# Minibinder against HPr, one substitution at a time

The target is the bacterial phosphocarrier protein HPr. Structures and binding effects alike are computed here; nothing has been measured.

Target sequence: MSYTFEAVIKNKLGIHARIAALLVKTVNKYDAEAYIVFHGDKVNIKHLIDVISLSITQNSVVEINIYGKEAAQCSEELQQLIENSFGEMS

Starting binder: NKKNKKIEEELDEEEFQEIFEELQIDVRAIRRLLDGRSYEEAEEYLKKLYKSQENELVKEELKILYMALEELEKEAAADD

This is the structural model for those sequences.
Amino acid sequence: MSYTFEAVIKNKLGIHARIAALLVKTVNKYDAEAYIVFHGDKVNIKHLIDVISLSITQNSVVEINIYGKEAAQCSEELQQLIENSFGEMS
Amino acid sequence: NKKNKKIEEELDEEEFQEIFEELQIDVRAIRRLLDGRSYEEAEEYLKKLYKSQENELVKEELKILYMALEELEKEAAADD
């Protein structure tokens, strides 16, 4: 199973360490692998330092690719987190 | 308590944003050290940053980075 969606990063601080850790935690809940794509770079979400190194700031558009048996559930939770600005100010 | 957390984050967030760009420079420097497999040097870099910080949001960021670094070092050692 595979899912792909685009999203806008709305929280003021963008993808910093706490957010990267939330993304890792979310993907680890599921039998799935997820990748984030930004400005032509594709990084496995489970690789926290690589994700932060993308320097994704507020209002950036990212693509998320999810694969695996539970890709649908992982995709849904990732979309919910991003839509809720990771519980941070936007 | 999400409402209180947003208020507290707003008070600390301005200071964190001023430091955030410097942290990105540090993260990229650490990334380069890891590309060269200089794990001990990267850990010392983070330890020094952590000891110099008073902002709790910055300290939490550095703690998360340090834990991720330790995990990478363990994986590299197991592959050898």

## p.Ile64Val

Ile64 sits on the binder's third helix, where it packs on the target's Ala17, Arg18 and Leu48. Valine has the same branched, greasy character but is one carbon shorter.

Binding to the target after p.Ile64Val: predicted to be reduced, tentatively. The current lead stays as it was.

In the model, Val64 still packs on the target's Ala17 and Leu48 and picks up Ala21, but loses Arg18. The whole pose shifts. Binder residues Glu13, Glu60 and Leu72 gain contacts with the target's Met89, Arg18 and Ile49 respectively, while Gln24 and Arg28 on helix 1 lose their hydrogen bonds to the target's Ser55, and Gln24 also loses one to the backbone of Ile52. A plausible reading is that the smaller side chain fills the site less well, and the shift costs polar contacts elsewhere.

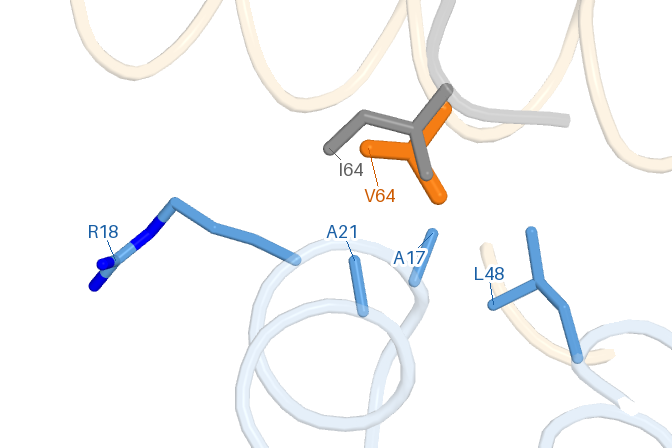
Close-up of p.Ile64Val with the target's Ala17, Arg18, Ala21 and Leu48; the old side chain is gray, the new one orange and the target residues blue. Throughout, dashed lines are the polar contacts of just the one model drawn; the discussion ignores those that don't recur across predictions.

## p.Val27Ala

Val27 is on the binder's first helix and packs on the target's Ile52. Alanine keeps the position nonpolar but trims the side chain to a single methyl group.

Flag on p.Val27Ala: possible affinity loss, going by the prediction. Valine stays in the current lead.

Ala27 still packs on the target's Ile52, so the contact survives in name. Nearby, the binder's Gln24 loses its hydrogen bond to the target's Ser55. The likely reason is size: alanine offers less nonpolar surface to Ile52 than valine does.

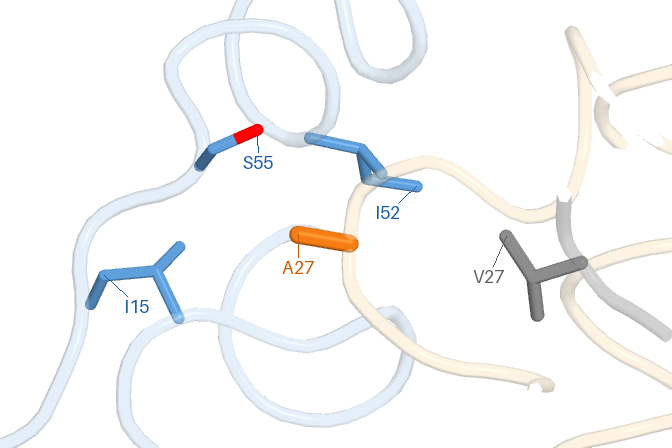
Close-up of p.Val27Ala with the target's Ile15, Ile52 and Ser55, the old binder laid onto the new pose.

## p.Glu61Lys

Glu61, on helix 3, is a busy residue. Its side chain hydrogen-bonds to the target's His16 and to the backbone of Ala17 and Arg18, and it also packs on His16 and Ala17. Lysine is long and polar too, but swaps the negative charge for a positive one.

If p.Glu61Lys is applied to the binder, binding is predicted to go down, and by a large margin. Glu61 is kept.

The model no longer settles on a trustworthy placement of the binder, so there are no new contacts to interpret. The charge reversal is the natural suspect: lysine cannot stand in for a carboxylate, and it brings a positive charge close to the target's Arg18.

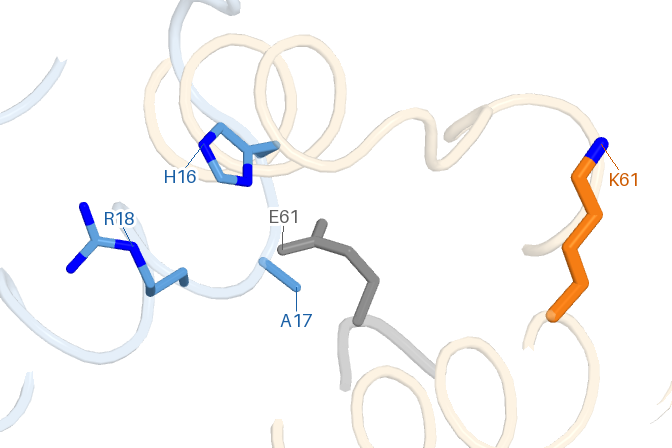
Close-up of p.Glu61Lys with the target's His16, Ala17 and Arg18, the variant laid onto the earlier design's pose.

## p.Glu10Asp

Glu10 lies near the start of helix 1 and packs on the target's Met89. Aspartate carries the same charge on a shorter side chain.

The predicted binding outcome for p.Glu10Asp, with the current lead as the point of comparison, is a wash. The lead keeps Glu10.

Asp10 makes no lasting contact with the target, but the neighboring Glu9 on the binder now packs on Met89. That probably explains the flat result: one acidic residue gives up a modest contact and the one beside it takes over.

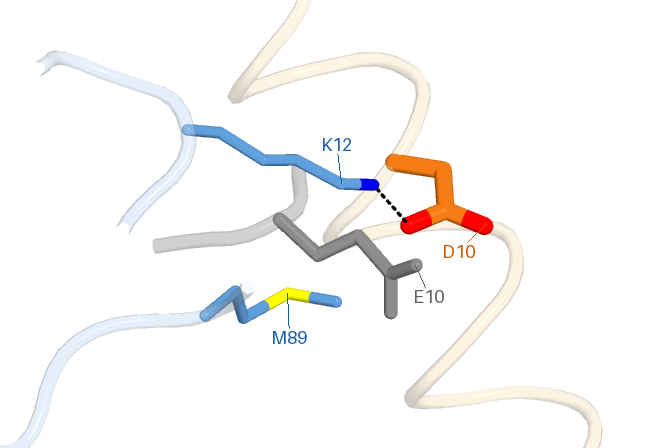
Close-up of p.Glu10Asp with the target's Lys12 and Met89, the old binder laid onto the new pose.

## p.Glu61Gln

Back to helix 3, where Glu61 still holds its hydrogen bonds to the target's His16 and to the backbone of Ala17 and Arg18. Glutamine is nearly the same size and shape, and can still hydrogen-bond, but it is neutral. That makes this a fairly clean test of the charge.

Checked p.Glu61Gln in silico; it looks like a major binder downgrade. Glu61 remains.

Once again the predicted complex falls apart into uncertainty, leaving no reliable contacts for Gln61. Since size barely changes, the missing negative charge is the likeliest cause, which also fits the result for lysine.

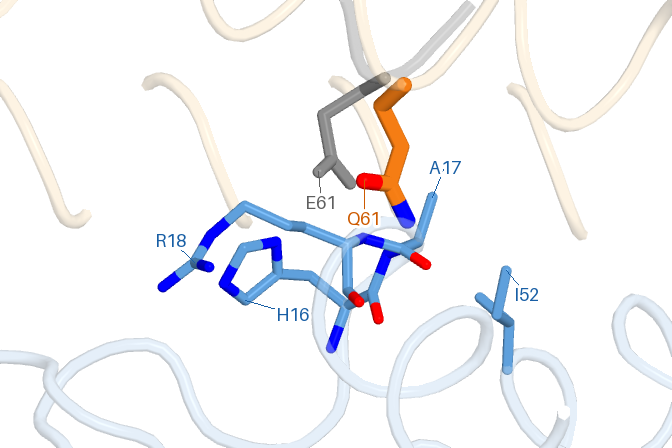
Close-up of p.Glu61Gln with the target's His16, Ala17, Arg18 and Ile52, the variant laid onto the earlier design's pose.

## p.Ile64Asn

Ile64 packs on the target's Ala17, Arg18 and Leu48 from helix 3. Asparagine replaces that branched hydrocarbon with a shorter, polar amide.

Binding to the target after p.Ile64Asn: predicted to be strongly reduced. The current lead is unchanged.

No dependable pose comes out of the model, so Asn64 cannot be assigned any contacts. The probable problem is polarity. An amide gives little back to the nonpolar surface of Ala17 and Leu48, and burying it there carries a cost.

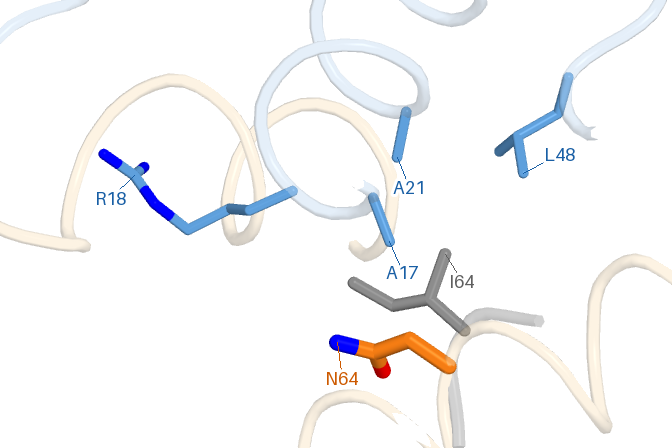
Close-up of p.Ile64Asn with the target's Ala17, Arg18, Ala21 and Leu48, the variant laid onto the earlier design's pose.

## p.Leu34Phe

Leu34 is on helix 1 and packs on the target's Ile49. Phenylalanine is also hydrophobic, but it is bulkier, with a flat, rigid ring.

Flag on p.Leu34Phe: possible affinity loss, as predicted. Leu34 stays.

Phe34 makes no lasting contact with the target. Other helix 1 contacts go as well: Gln24 loses its hydrogen bonds to Ser55 and the backbone of Ile52, and Val27 no longer packs on Ile52. The ring is perhaps too large for the space leucine occupied, so extra hydrophobic surface brings no benefit.

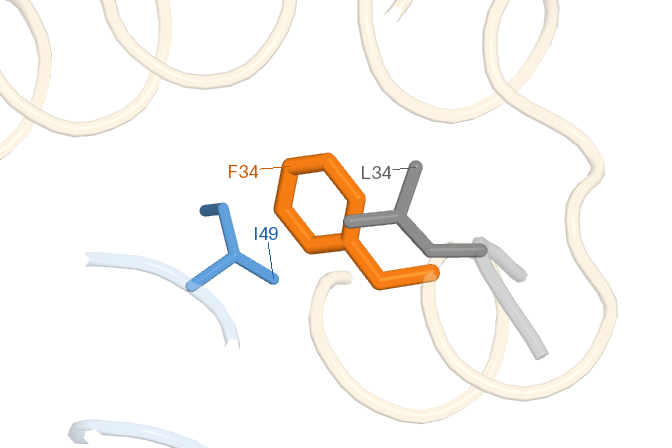
Close-up of p.Leu34Phe with the target's Ile49, the old binder laid onto the new pose.

## p.Ile64Lys

Position 64 again, with isoleucine packing on the target's Ala17, Arg18 and Leu48. Lysine has a long hydrocarbon stretch, but it ends in a positive charge.

If p.Ile64Lys is applied to the binder, the model expects binding to go down sharply. Ile64 is retained.

The binder has no confidently predicted position on the target, and so no contacts to report. The likely trouble is a charge placed against a largely nonpolar patch, with the target's positively charged Arg18 close by.

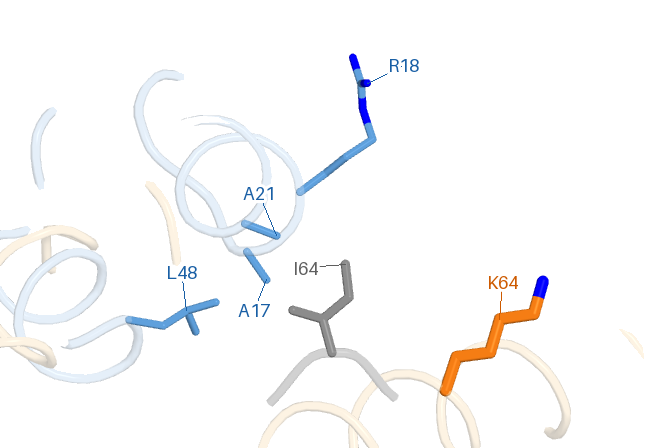
Close-up of p.Ile64Lys with the target's Ala17, Arg18, Ala21 and Leu48, the variant laid onto the earlier design's pose.

## p.Leu69Arg

Leu69, on helix 3, makes only a marginal contact with the target's Ile49. Arginine is much longer, and charged.

The predicted binding outcome for p.Leu69Arg, with the current lead as the point of comparison, is a heavy loss. Leu69 stays in place.

The model cannot place this variant with confidence either. The old contact was too slight to account for so large an effect by itself. A reasonable inference is that a bulky positive charge is poorly tolerated where a nonpolar side chain used to sit.

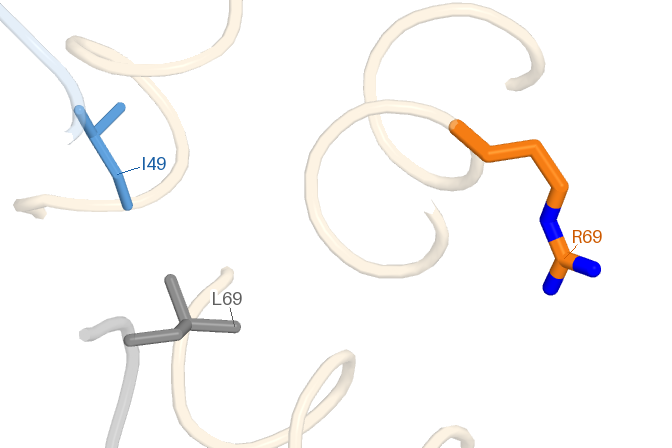
Close-up of p.Leu69Arg with the target's Ile49, the variant laid onto the earlier design's pose.

## p.Gln24Met

Gln24 is a polar residue on helix 1. Its side chain hydrogen-bonds to the target's Ser55 and to the backbone of Ile52. Methionine is similar in length but gives up the amide for a greasy thioether.

Checked p.Gln24Met in silico; it looks like a wash. The lead keeps glutamine.

Met24 makes neither hydrogen bond and packs on the target's Ile52 instead. The two effects may roughly cancel, with nonpolar contact making up for the lost polar ones.

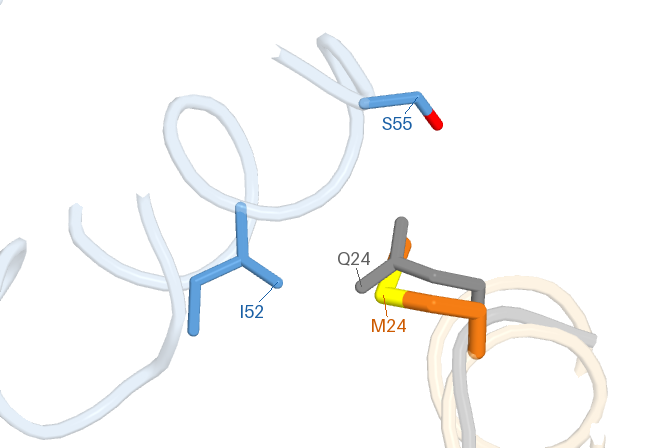
Close-up of p.Gln24Met with the target's Ile52 and Ser55.

## p.Ala68Met

Ala68, a small residue on helix 3, packs on the target's Leu48 and Ile49. Methionine offers a longer, flexible nonpolar side chain to the same two residues.

Binding to the target after p.Ala68Met: reduced, tentatively, according to the prediction. Ala68 is kept.

Met68 packs on the same Leu48 and Ile49, and the binder's Val27 gains contact with Ile49. Against that, Arg28 loses its hydrogen bond to the target's Ser55. The added bulk may be pushing on a closely packed spot, though the contacts alone don't settle it.

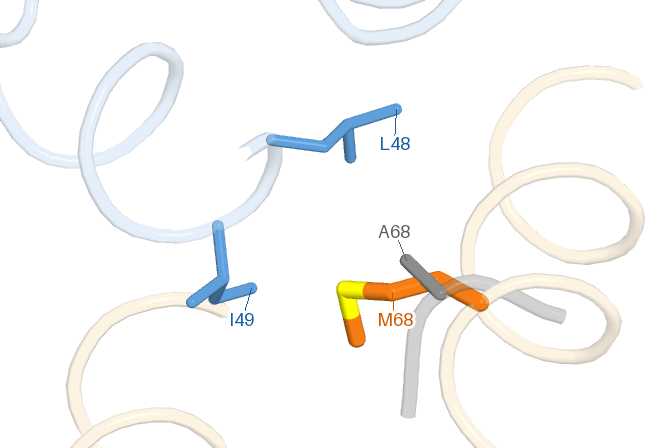
Close-up of p.Ala68Met with the target's Leu48 and Ile49.

## p.Phe16Tyr

Phe16 is on helix 1 and packs on the target's Leu13. Tyrosine keeps the aromatic ring and adds a hydroxyl group.

Flag on p.Phe16Tyr: possible affinity gain, by prediction. This substitution is carried forward, so the current lead now has Tyr16.

Oddly, the contact with the target's Leu13 becomes weaker, not stronger, and no new one appears. The contacts therefore don't explain the improvement. The hydroxyl is the only chemical difference, but how it helps isn't visible here.

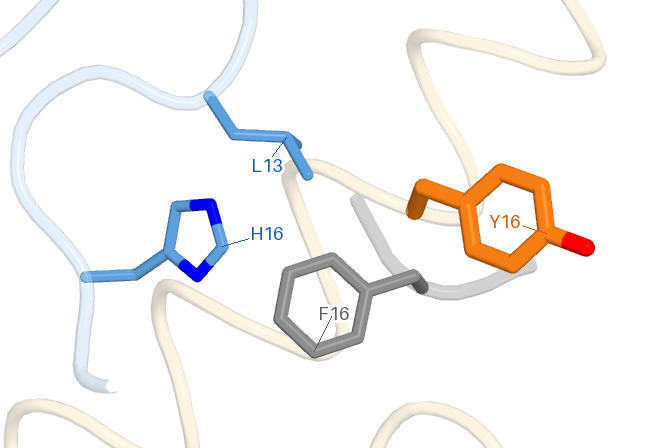
Close-up of p.Phe16Tyr with the target's Leu13 and His16.

## p.Glu61Tyr

With Tyr16 in place, Glu61 still hydrogen-bonds to the target's His16 and to the backbone of Ala17 and Arg18, and packs on His16 and Ala17. Tyrosine swaps the acid for a large aromatic ring that can still hydrogen-bond.

If p.Glu61Tyr is applied to the binder, binding is predicted to go far down. The lead keeps Glu61.

The predicted placement is too uncertain to yield any contacts. Tyrosine is both bulkier and uncharged, so size may contribute, but loss of the negative charge is the explanation that also covers lysine and glutamine.

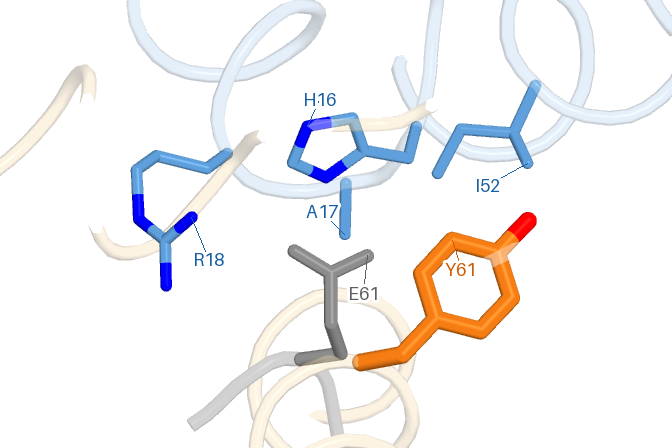
Close-up of p.Glu61Tyr with the target's His16, Ala17, Arg18 and Ile52, the variant laid onto the earlier design's pose.

## p.Glu61Asp

The same glutamate, with the same set of contacts to the target's His16, Ala17 and Arg18. Aspartate keeps the negative charge and shortens the side chain by one carbon.

The predicted binding outcome for p.Glu61Asp, with the current lead as the point of comparison, is a gain. The lead now carries Asp61 alongside Tyr16.

Asp61 reproduces every contact Glu61 made. Elsewhere, the binder's Phe20 moves from the target's Leu13 and His16 to Ser55 and Thr57, Gln24 also packs on Ser55, and Glu13 lets go of Lys12. Keeping the charge is probably essential; why the shorter acid does better is less clear, though it may simply fit more neatly.

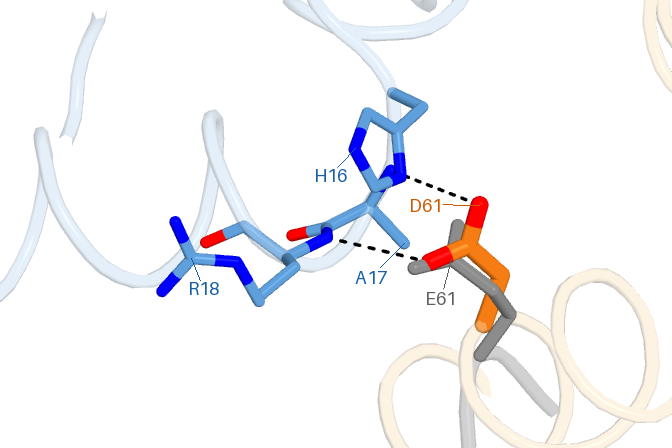
Close-up of p.Glu61Asp with the target's His16, Ala17 and Arg18.

## p.Ala68Tyr

In the current lead, Ala68 only grazes the target's Leu48. Tyrosine adds a large ring and a hydroxyl group.

Checked p.Ala68Tyr in silico; it looks like a binder downgrade. Ala68 stays.

On paper the contacts improve: Tyr68 packs on the target's Leu48 and Ile49 and its side chain hydrogen-bonds to the backbone of Leu48, while the binder's Leu65 now packs on Ala17. The contacts don't explain the loss. Crowding by a larger side chain is possible, and would also suit the methionine result.

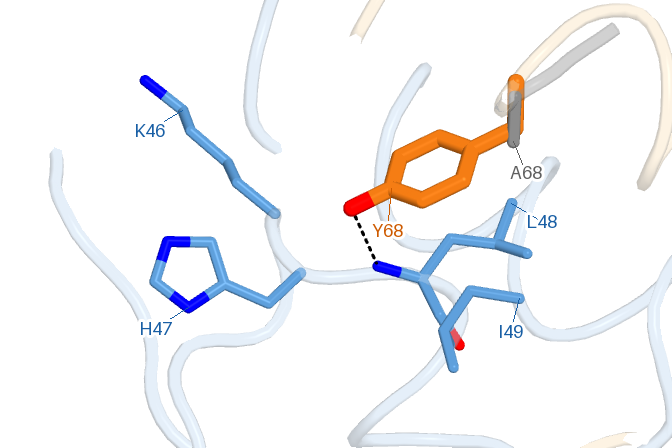
Close-up of p.Ala68Tyr with the target's Lys46, His47, Leu48 and Ile49.

## p.Glu13Asp

Glu13, on helix 1, has only slight contact with the target's Lys12, Leu13 and Met89. Aspartate is the shorter acid.

Binding to the target after p.Glu13Asp: predicted to be reduced, tentatively. Glu13 is retained.

Asp13 forms a salt bridge with the target's Lys12, Tyr16 packs on Lys12, and Ile19 and Phe20 pack on Leu13. In exchange, Gln17 loses its hydrogen bond to the backbone of Lys12, Gln24 loses its own to the backbone of Ile52, and Phe20 leaves Ser55. The new salt bridge apparently doesn't repay those losses.

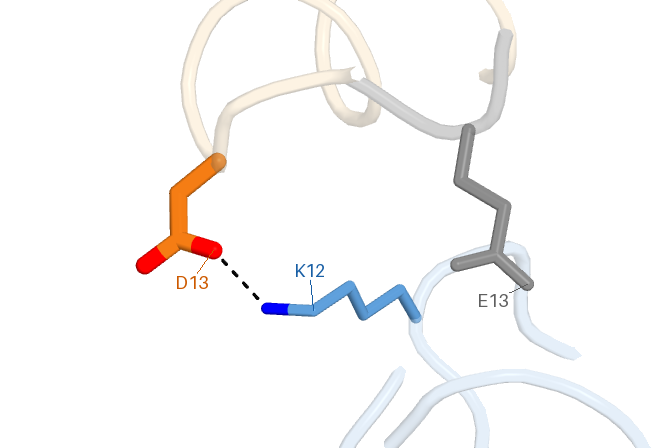
Close-up of p.Glu13Asp with the target's Lys12, the old binder laid onto the new pose.

## The final design

The best design overall is the start with p.Phe16Tyr + p.Glu61Asp, predicted to bind far better than the original.

Final binder: NKKNKKIEEELDEEEYQEIFEELQIDVRAIRRLLDGRSYEEAEEYLKKLYKSQENELVKEDLKILYMALEELEKEAAADD

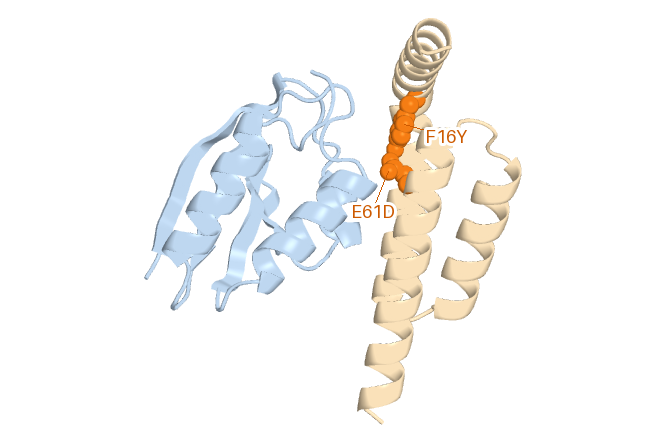
The whole final complex, with the target in pale blue, the binder in pale orange and the side chains that differ from the start as orange spheres.

## What HPr wants from a binder

The predictions favor a negative charge at binder position 61, facing the target's His16, Ala17 and Arg18. Aspartate does best, glutamate is workable, and neutral or positive replacements fare very badly. Next to it, position 64 wants a branched nonpolar side chain: isoleucine beats valine, and polar or charged residues are best avoided. Leucine at 69 should not become arginine.

Around the target's Leu48, Ile49 and Ile52, fit seems to matter more than bulk. Alanine is favored at 68, leucine at 34 and valine at 27; larger side chains at 68 and 34, and a smaller one at 27, all score as losses. Tyrosine is preferred over phenylalanine at 16, for reasons the contacts don't reveal.

Polar contacts need judging one by one. Position 24 accepts glutamine or methionine, and position 10 either acid, but 13 prefers glutamate even though aspartate gains a salt bridge. Arg28 and Arg31 reach Ser55 and Asp50 in the final model and look worth keeping, although neither was varied. A new contact is not a gain in itself: check what the rest of the interface gives up for it.